Nanobody design against a Sphingomonas endonuclease domain-containing protein

A histidine on an exposed helix sat at the centre of this binding site, flanked by aspartates on one side and by small hydrophobic residues on the other, with a short loop nearby. The target was an endonuclease domain-containing protein from Sphingomonas, possibly a single domain of it, and the binder was a nanobody (VHH). All structures and binding outcomes described here came from computational prediction, and none was measured.

Target sequence: MRRAMTEPENRLWLALRGRRLNGVKFARQVVVGPYIVDFCARTPRLAIEVDGDTHTDQSRDDRRTSALARMGYRVIRFANSDIMTNIDGVLHDIGVALAATPHPTLSPPGRGLSDDRP

Starting nanobody: QVQLQESGGGLVQAGGSLRLSCAGSGRTLSDISMAWFRQAPGKEREFVSSIRLSGGSTVYRDSVKGRFTIARDNAANAVYLQMNSLKPEDTAVYYCAAFDSDDLKFYWGQGTQVTVSS

Numbering runs sequentially along each chain and follows no antibody scheme. The histidine was target H92, which the binder's S33, S50, F99 and F106 touched in the starting model. In CDR2, R52 formed salt bridges with target D82 and D93. In CDR3, S101 rested on target D88, and L104 lay along the target loop from R20 to N22. The framework residues F37, E44, F47 and W108 covered the far end of the site, from target V96 to P102.

Each step made one mutation in the parent, meaning the best design up to that point, and was compared with it.

Step 1, S101G in CDR3, left predicted binding about the same. The serine had rested against target D88, whereas glycine, with no side chain, made no lasting contact. That contact seemed to contribute little, and the starting design remained the parent.

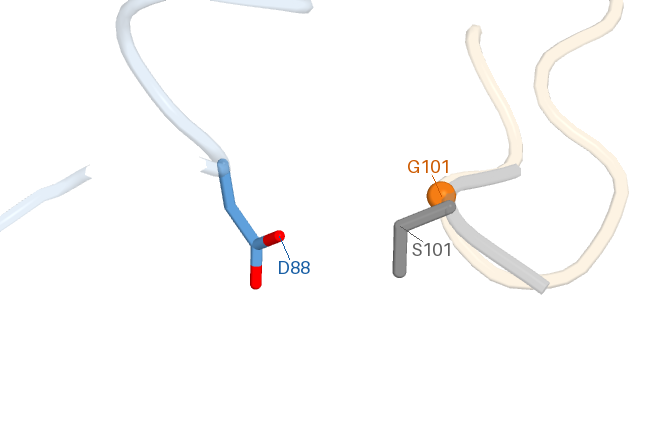
S101G beside target D88, with the old side chain in gray, the new one in orange and target residues in blue. Here and below, any dashes link polar atoms that lie close in one sampled model; the discussion ignores those that don't recur across predictions.

Step 2, S101A, came out level with the parent in the prediction. Alanine still touched target D88, although the binder shifted its pose. The serine hydroxyl was apparently dispensable here, but removing it brought no gain, so the mutation was not kept.

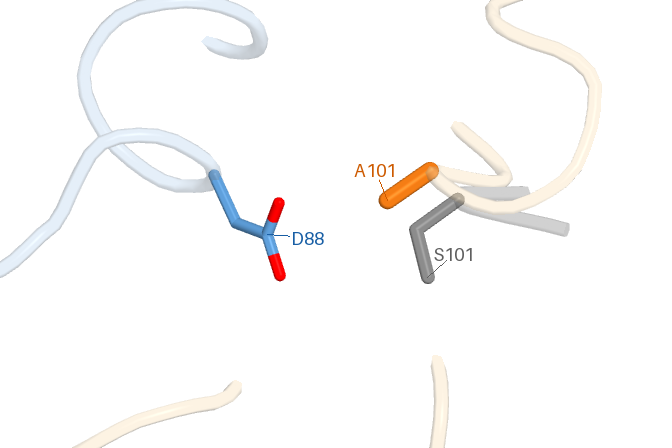
S101A and target D88, with the old binder laid onto the new pose.

In step 3, S101E was expected to hurt binding and was dropped. Where serine had sat against target D88, the glutamate variant could not be placed reliably. A negative charge next to an aspartate could be repulsive, though the longer side chain might also have been hard to accommodate.

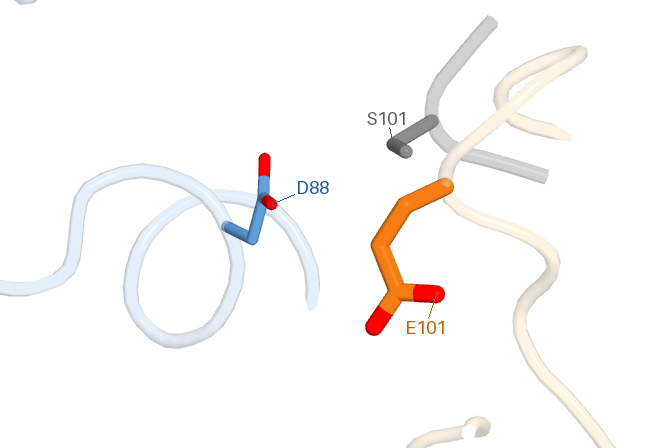
S101E near target D88.

Step 4, S101R, made no clear difference to predicted binding. Arginine could in principle replace the serine's light contact with a salt bridge to target D88, but the variant's pose was too uncertain to show one. Serine stayed.

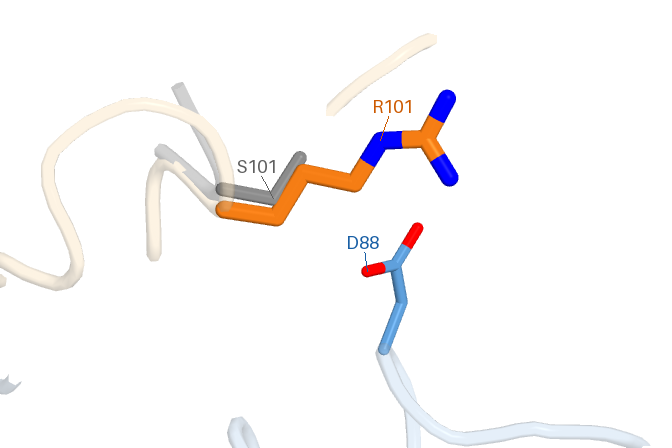
S101R and target D88, with the variant laid onto the earlier design's pose.

Step 5, L53Q in CDR2, was expected to enhance affinity. Leucine had made no consistent contact, while glutamine formed a hydrogen bond to target N86 as the pose shifted. An amide can both donate and accept hydrogen bonds, which probably suited this polar edge of the site better than a hydrocarbon did. The L53Q design became the parent.

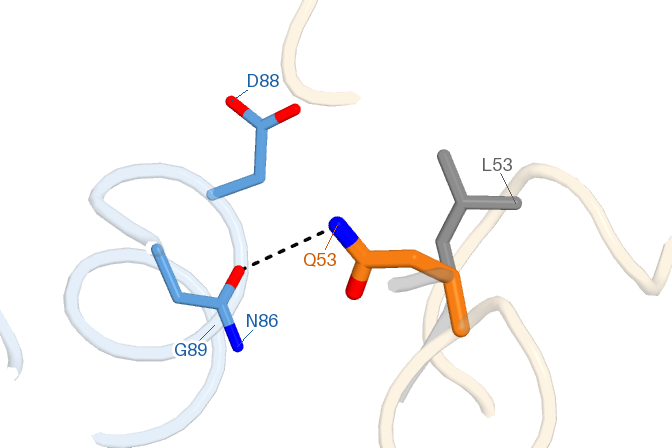
L53Q with target N86, D88 and G89.

With L104R in CDR3, step 6, predicted binding was essentially unchanged. Leucine had lain against target R20 and L21, with a hydrogen bond from its backbone to that of N22. Arginine instead touched target A15 and L91 and hydrogen-bonded to the A15 backbone. Its long aliphatic stem and polar tip seemed to trade one set of contacts for another of similar value, and the mutation was not kept.

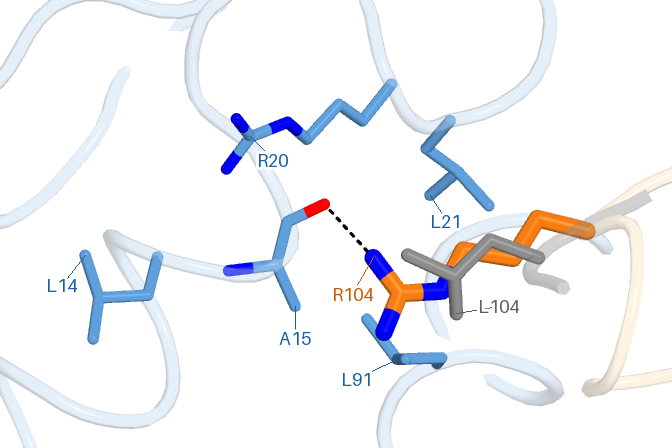
L104R among target L14, A15, R20, L21 and L91.

Step 7 tried S101R again, now alongside Q53, and it came out behind in the prediction. In this parent the serine both touched target D88 and hydrogen-bonded to it, while the arginine variant again had no dependable pose. Having that bond to lose might explain why a previously neutral mutation now carried a cost. It was discarded.

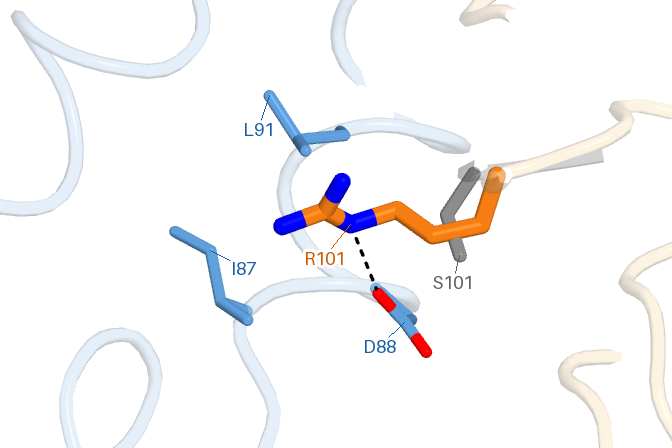
S101R with target I87, D88 and L91.

Step 8, F106Y in CDR3, was predicted to destabilize the complex. Phenylalanine had lain across target H92, G95 and V96, and with tyrosine the binder's placement became uncertain. Glycine leaves a flat patch on a helix where a ring can sit closely, and an added hydroxyl may have lacked room or a polar partner there. F106 was retained.

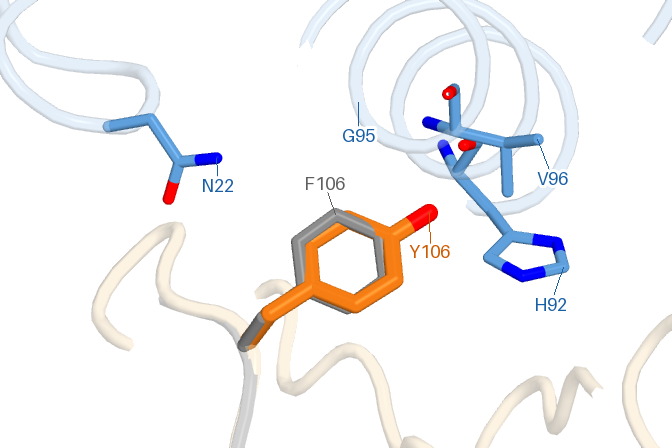
F106Y with target N22, H92, G95 and V96, the variant laid onto the earlier design's pose.

In step 9, R52G in CDR2 made predicted binding much weaker. Arginine had bridged to target D82 and D93 while lying over G89, and the glycine variant had no reliable binding mode. Removing the side chain presumably cost both the polar anchoring and the cover over the helix. The parent was unchanged.

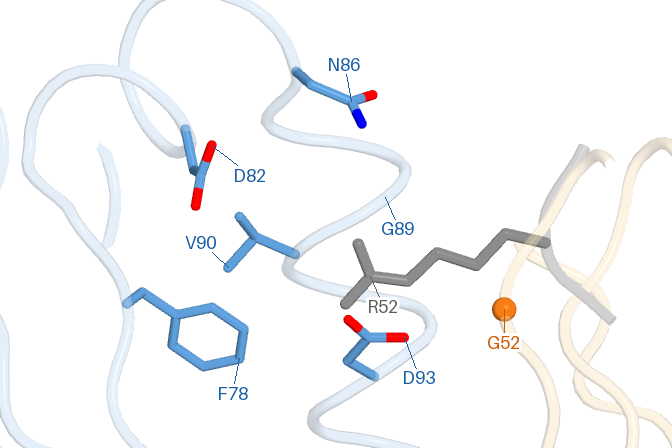
R52G with target F78, D82, N86, G89, V90 and D93.

Step 10, R52L, was also expected to reduce affinity sharply and was rejected. The model could not settle on a pose once the arginine's salt bridges were gone. Leucine offered hydrophobic bulk, but it was shorter and had no group able to bond with target D93, which suggested that bulk alone was not enough.

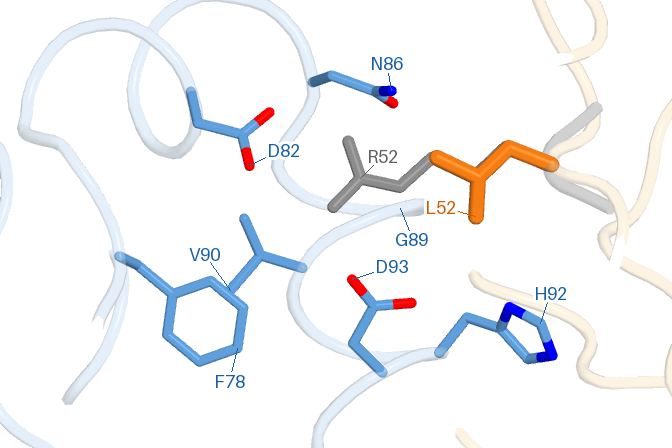
R52L with target D82, G89, H92, D93 and their neighbours, the variant laid onto the earlier design's pose.

Step 11, R52Y, came out ahead in the prediction. The salt bridges to target D82 and D93 gave way to a ring lying against G89, H92 and D93, with a hydrogen bond to D93. The pose shifted as well: binder E44 touched and hydrogen-bonded to target T101, and the backbone of binder R45 bonded to the T101 backbone. Position 52 therefore did not need a positive charge. Arginine and tyrosine both have reach, a flat group and a hydrogen bond donor, which may be what mattered, though the framework contacts could account for part of the gain. R52Y+L53Q became the parent.

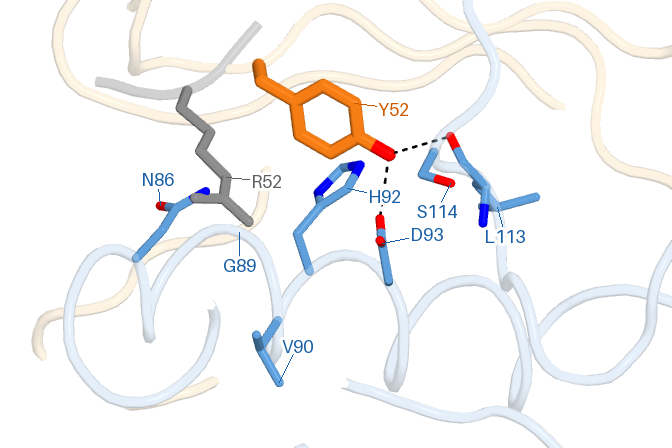
R52Y with target G89, H92, D93 and surrounding residues.

Step 12, Q53S, was expected neither to help nor to hurt. In this parent the glutamine only grazed target D88, and serine made no persistent contact. The hydrogen bond from binder E44 to target T101 also disappeared, without evident cost. A specific bond from position 53 did not seem essential in this pose, and Q53 stayed.

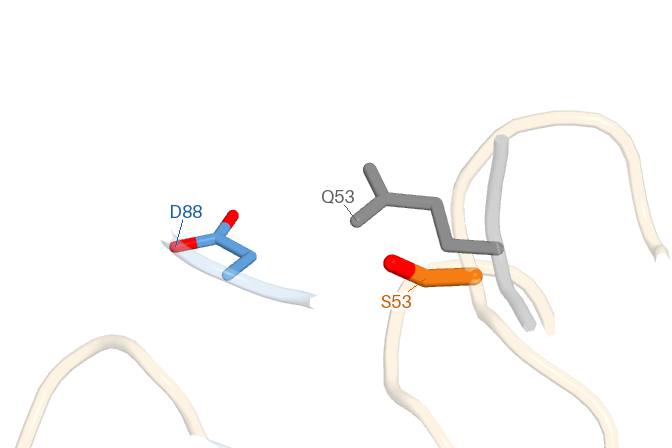
Q53S near target D88.

In step 13, L104P was predicted to destabilize the complex severely. Leucine had nestled against target A15, R20 and L21 while pairing backbones with N22, and the proline variant could not be docked with any certainty. Since arginine had been tolerated without that pairing, the likelier problem was proline's short reach or its constraint on the shape of CDR3. The mutation was dropped.

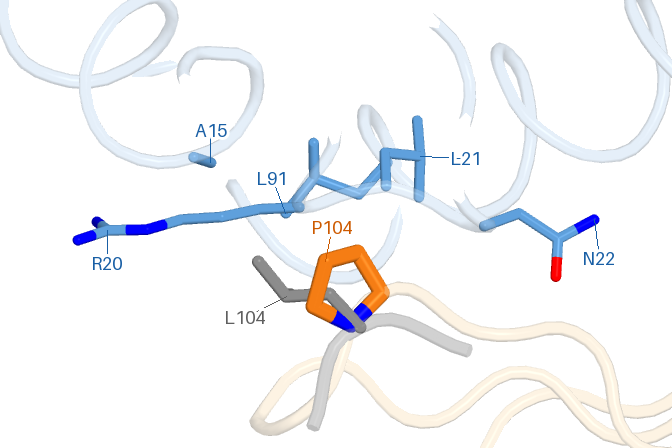
L104P with target A15, R20, L21, N22 and L91, the variant laid onto the earlier design's pose.

Step 14, Y52T, fell far behind the parent in the prediction. Tyrosine had covered target G89 and H92 and bonded to D93, whereas the threonine variant had no well-defined pose. Threonine also carries a hydroxyl, but probably holds it too close to the backbone to reach D93, and it has no flat face to lay on the helix. Y52 was kept.

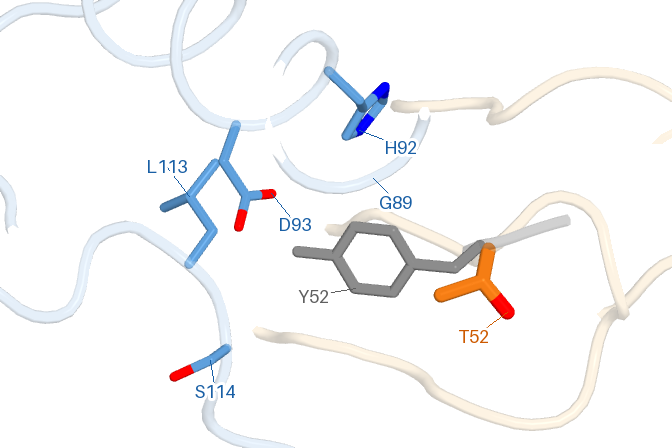
Y52T with target G89, H92, D93, L113 and S114, the variant laid onto the earlier design's pose.

Step 15, A35P at the end of CDR1, was expected to help binding. Alanine had only brushed target H92 and V96, while proline sat firmly against V96, and binder S50 lost its packing against H92. The compact nonpolar ring may have filled a gap beside the valine, although an effect on the binder's backbone was also possible. A35P+R52Y+L53Q became the parent.

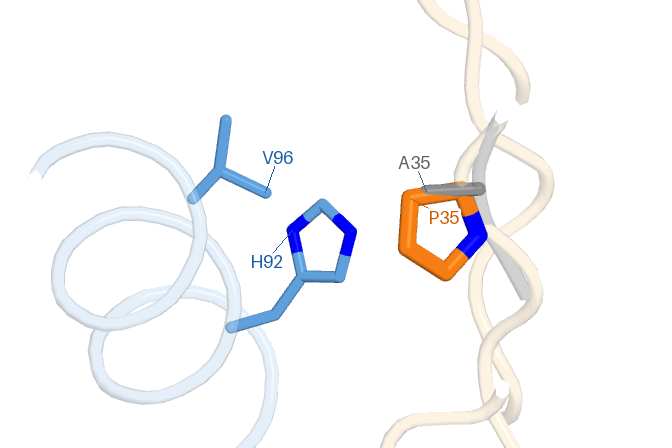
A35P with target H92 and V96, the old binder laid onto the new pose.

Step 16, K105Q in CDR3, left the predicted stability of the complex about where it was. Lysine had made only a glancing contact with target N22, whereas glutamine hydrogen-bonded to the backbone of target R20. Binder F47 and V59 also picked up contact with target L106, and binder F106 with target N22. These additions did not explain the flat result, and the mutation was not carried forward.

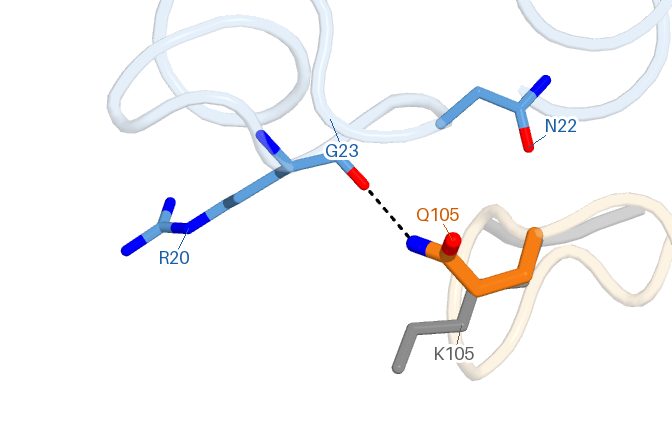
K105Q with target R20, N22 and G23, the old binder laid onto the new pose.

In step 17, S101Y made predicted binding weaker and was not kept. Tyrosine lay against target D88 just as serine had, so the contacts offered no clear reason. Across this position, small residues had been tolerated and larger ones had been neutral at best, which hinted at limited room.

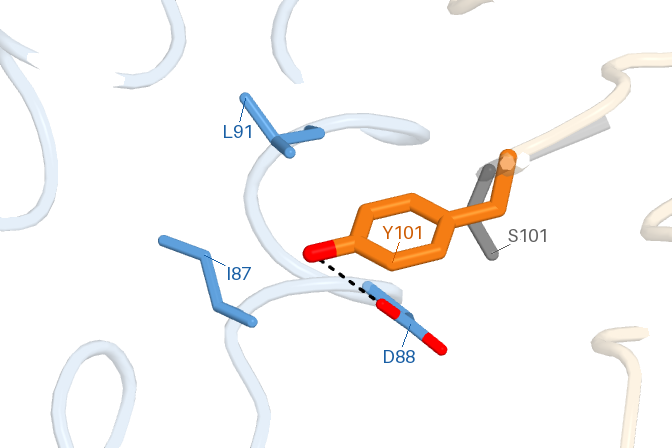
S101Y with target I87, D88 and L91, the old binder laid onto the new pose.

The best design overall was A35P+R52Y+L53Q. Its predicted binding was much stronger than that of the starting nanobody, and its interface was modelled with confidence. In that model, binder Q53 hydrogen-bonded to target D88, S50 to target H92, and R45 to the backbone of target A99.

Final nanobody: QVQLQESGGGLVQAGGSLRLSCAGSGRTLSDISMPWFRQAPGKEREFVSSIYQSGGSTVYRDSVKGRFTIARDNAANAVYLQMNSLKPEDTAVYYCAAFDSDDLKFYWGQGTQVTVSS

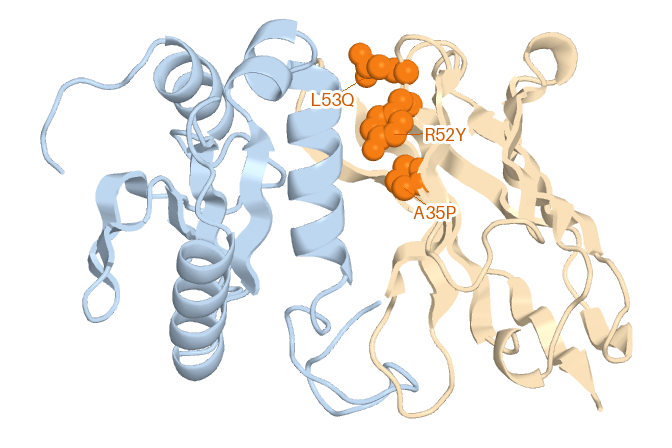
The whole final complex, with the target in pale blue, the binder in pale orange and the side chains that differ from the start as orange spheres.

The predictions favored a binder that covered the target helix around H92 and V96 with closely fitting rings. Binder position 52 was especially sensitive and called for a long side chain with a flat group and a donor for target D93. Tyrosine did best and arginine was workable, while glycine, leucine and threonine were strongly disfavored. Over target G95 and V96, phenylalanine was preferred to tyrosine at binder position 106, and proline was preferred to alanine at position 35. Binder F37, F47, F99 and W108 completed the hydrophobic cover, though they were never varied.

At the edges, the predictions favored a polar residue at binder position 53, with glutamine ahead of leucine and serine about equal to glutamine. Position 101, beside target D88, was best left small, avoiding glutamate, tyrosine and, once Q53 was present, arginine. Position 104 accepted leucine or arginine near target A15 and the adjoining loop, but not proline, and an extra hydrogen bond from position 105 brought no predicted gain.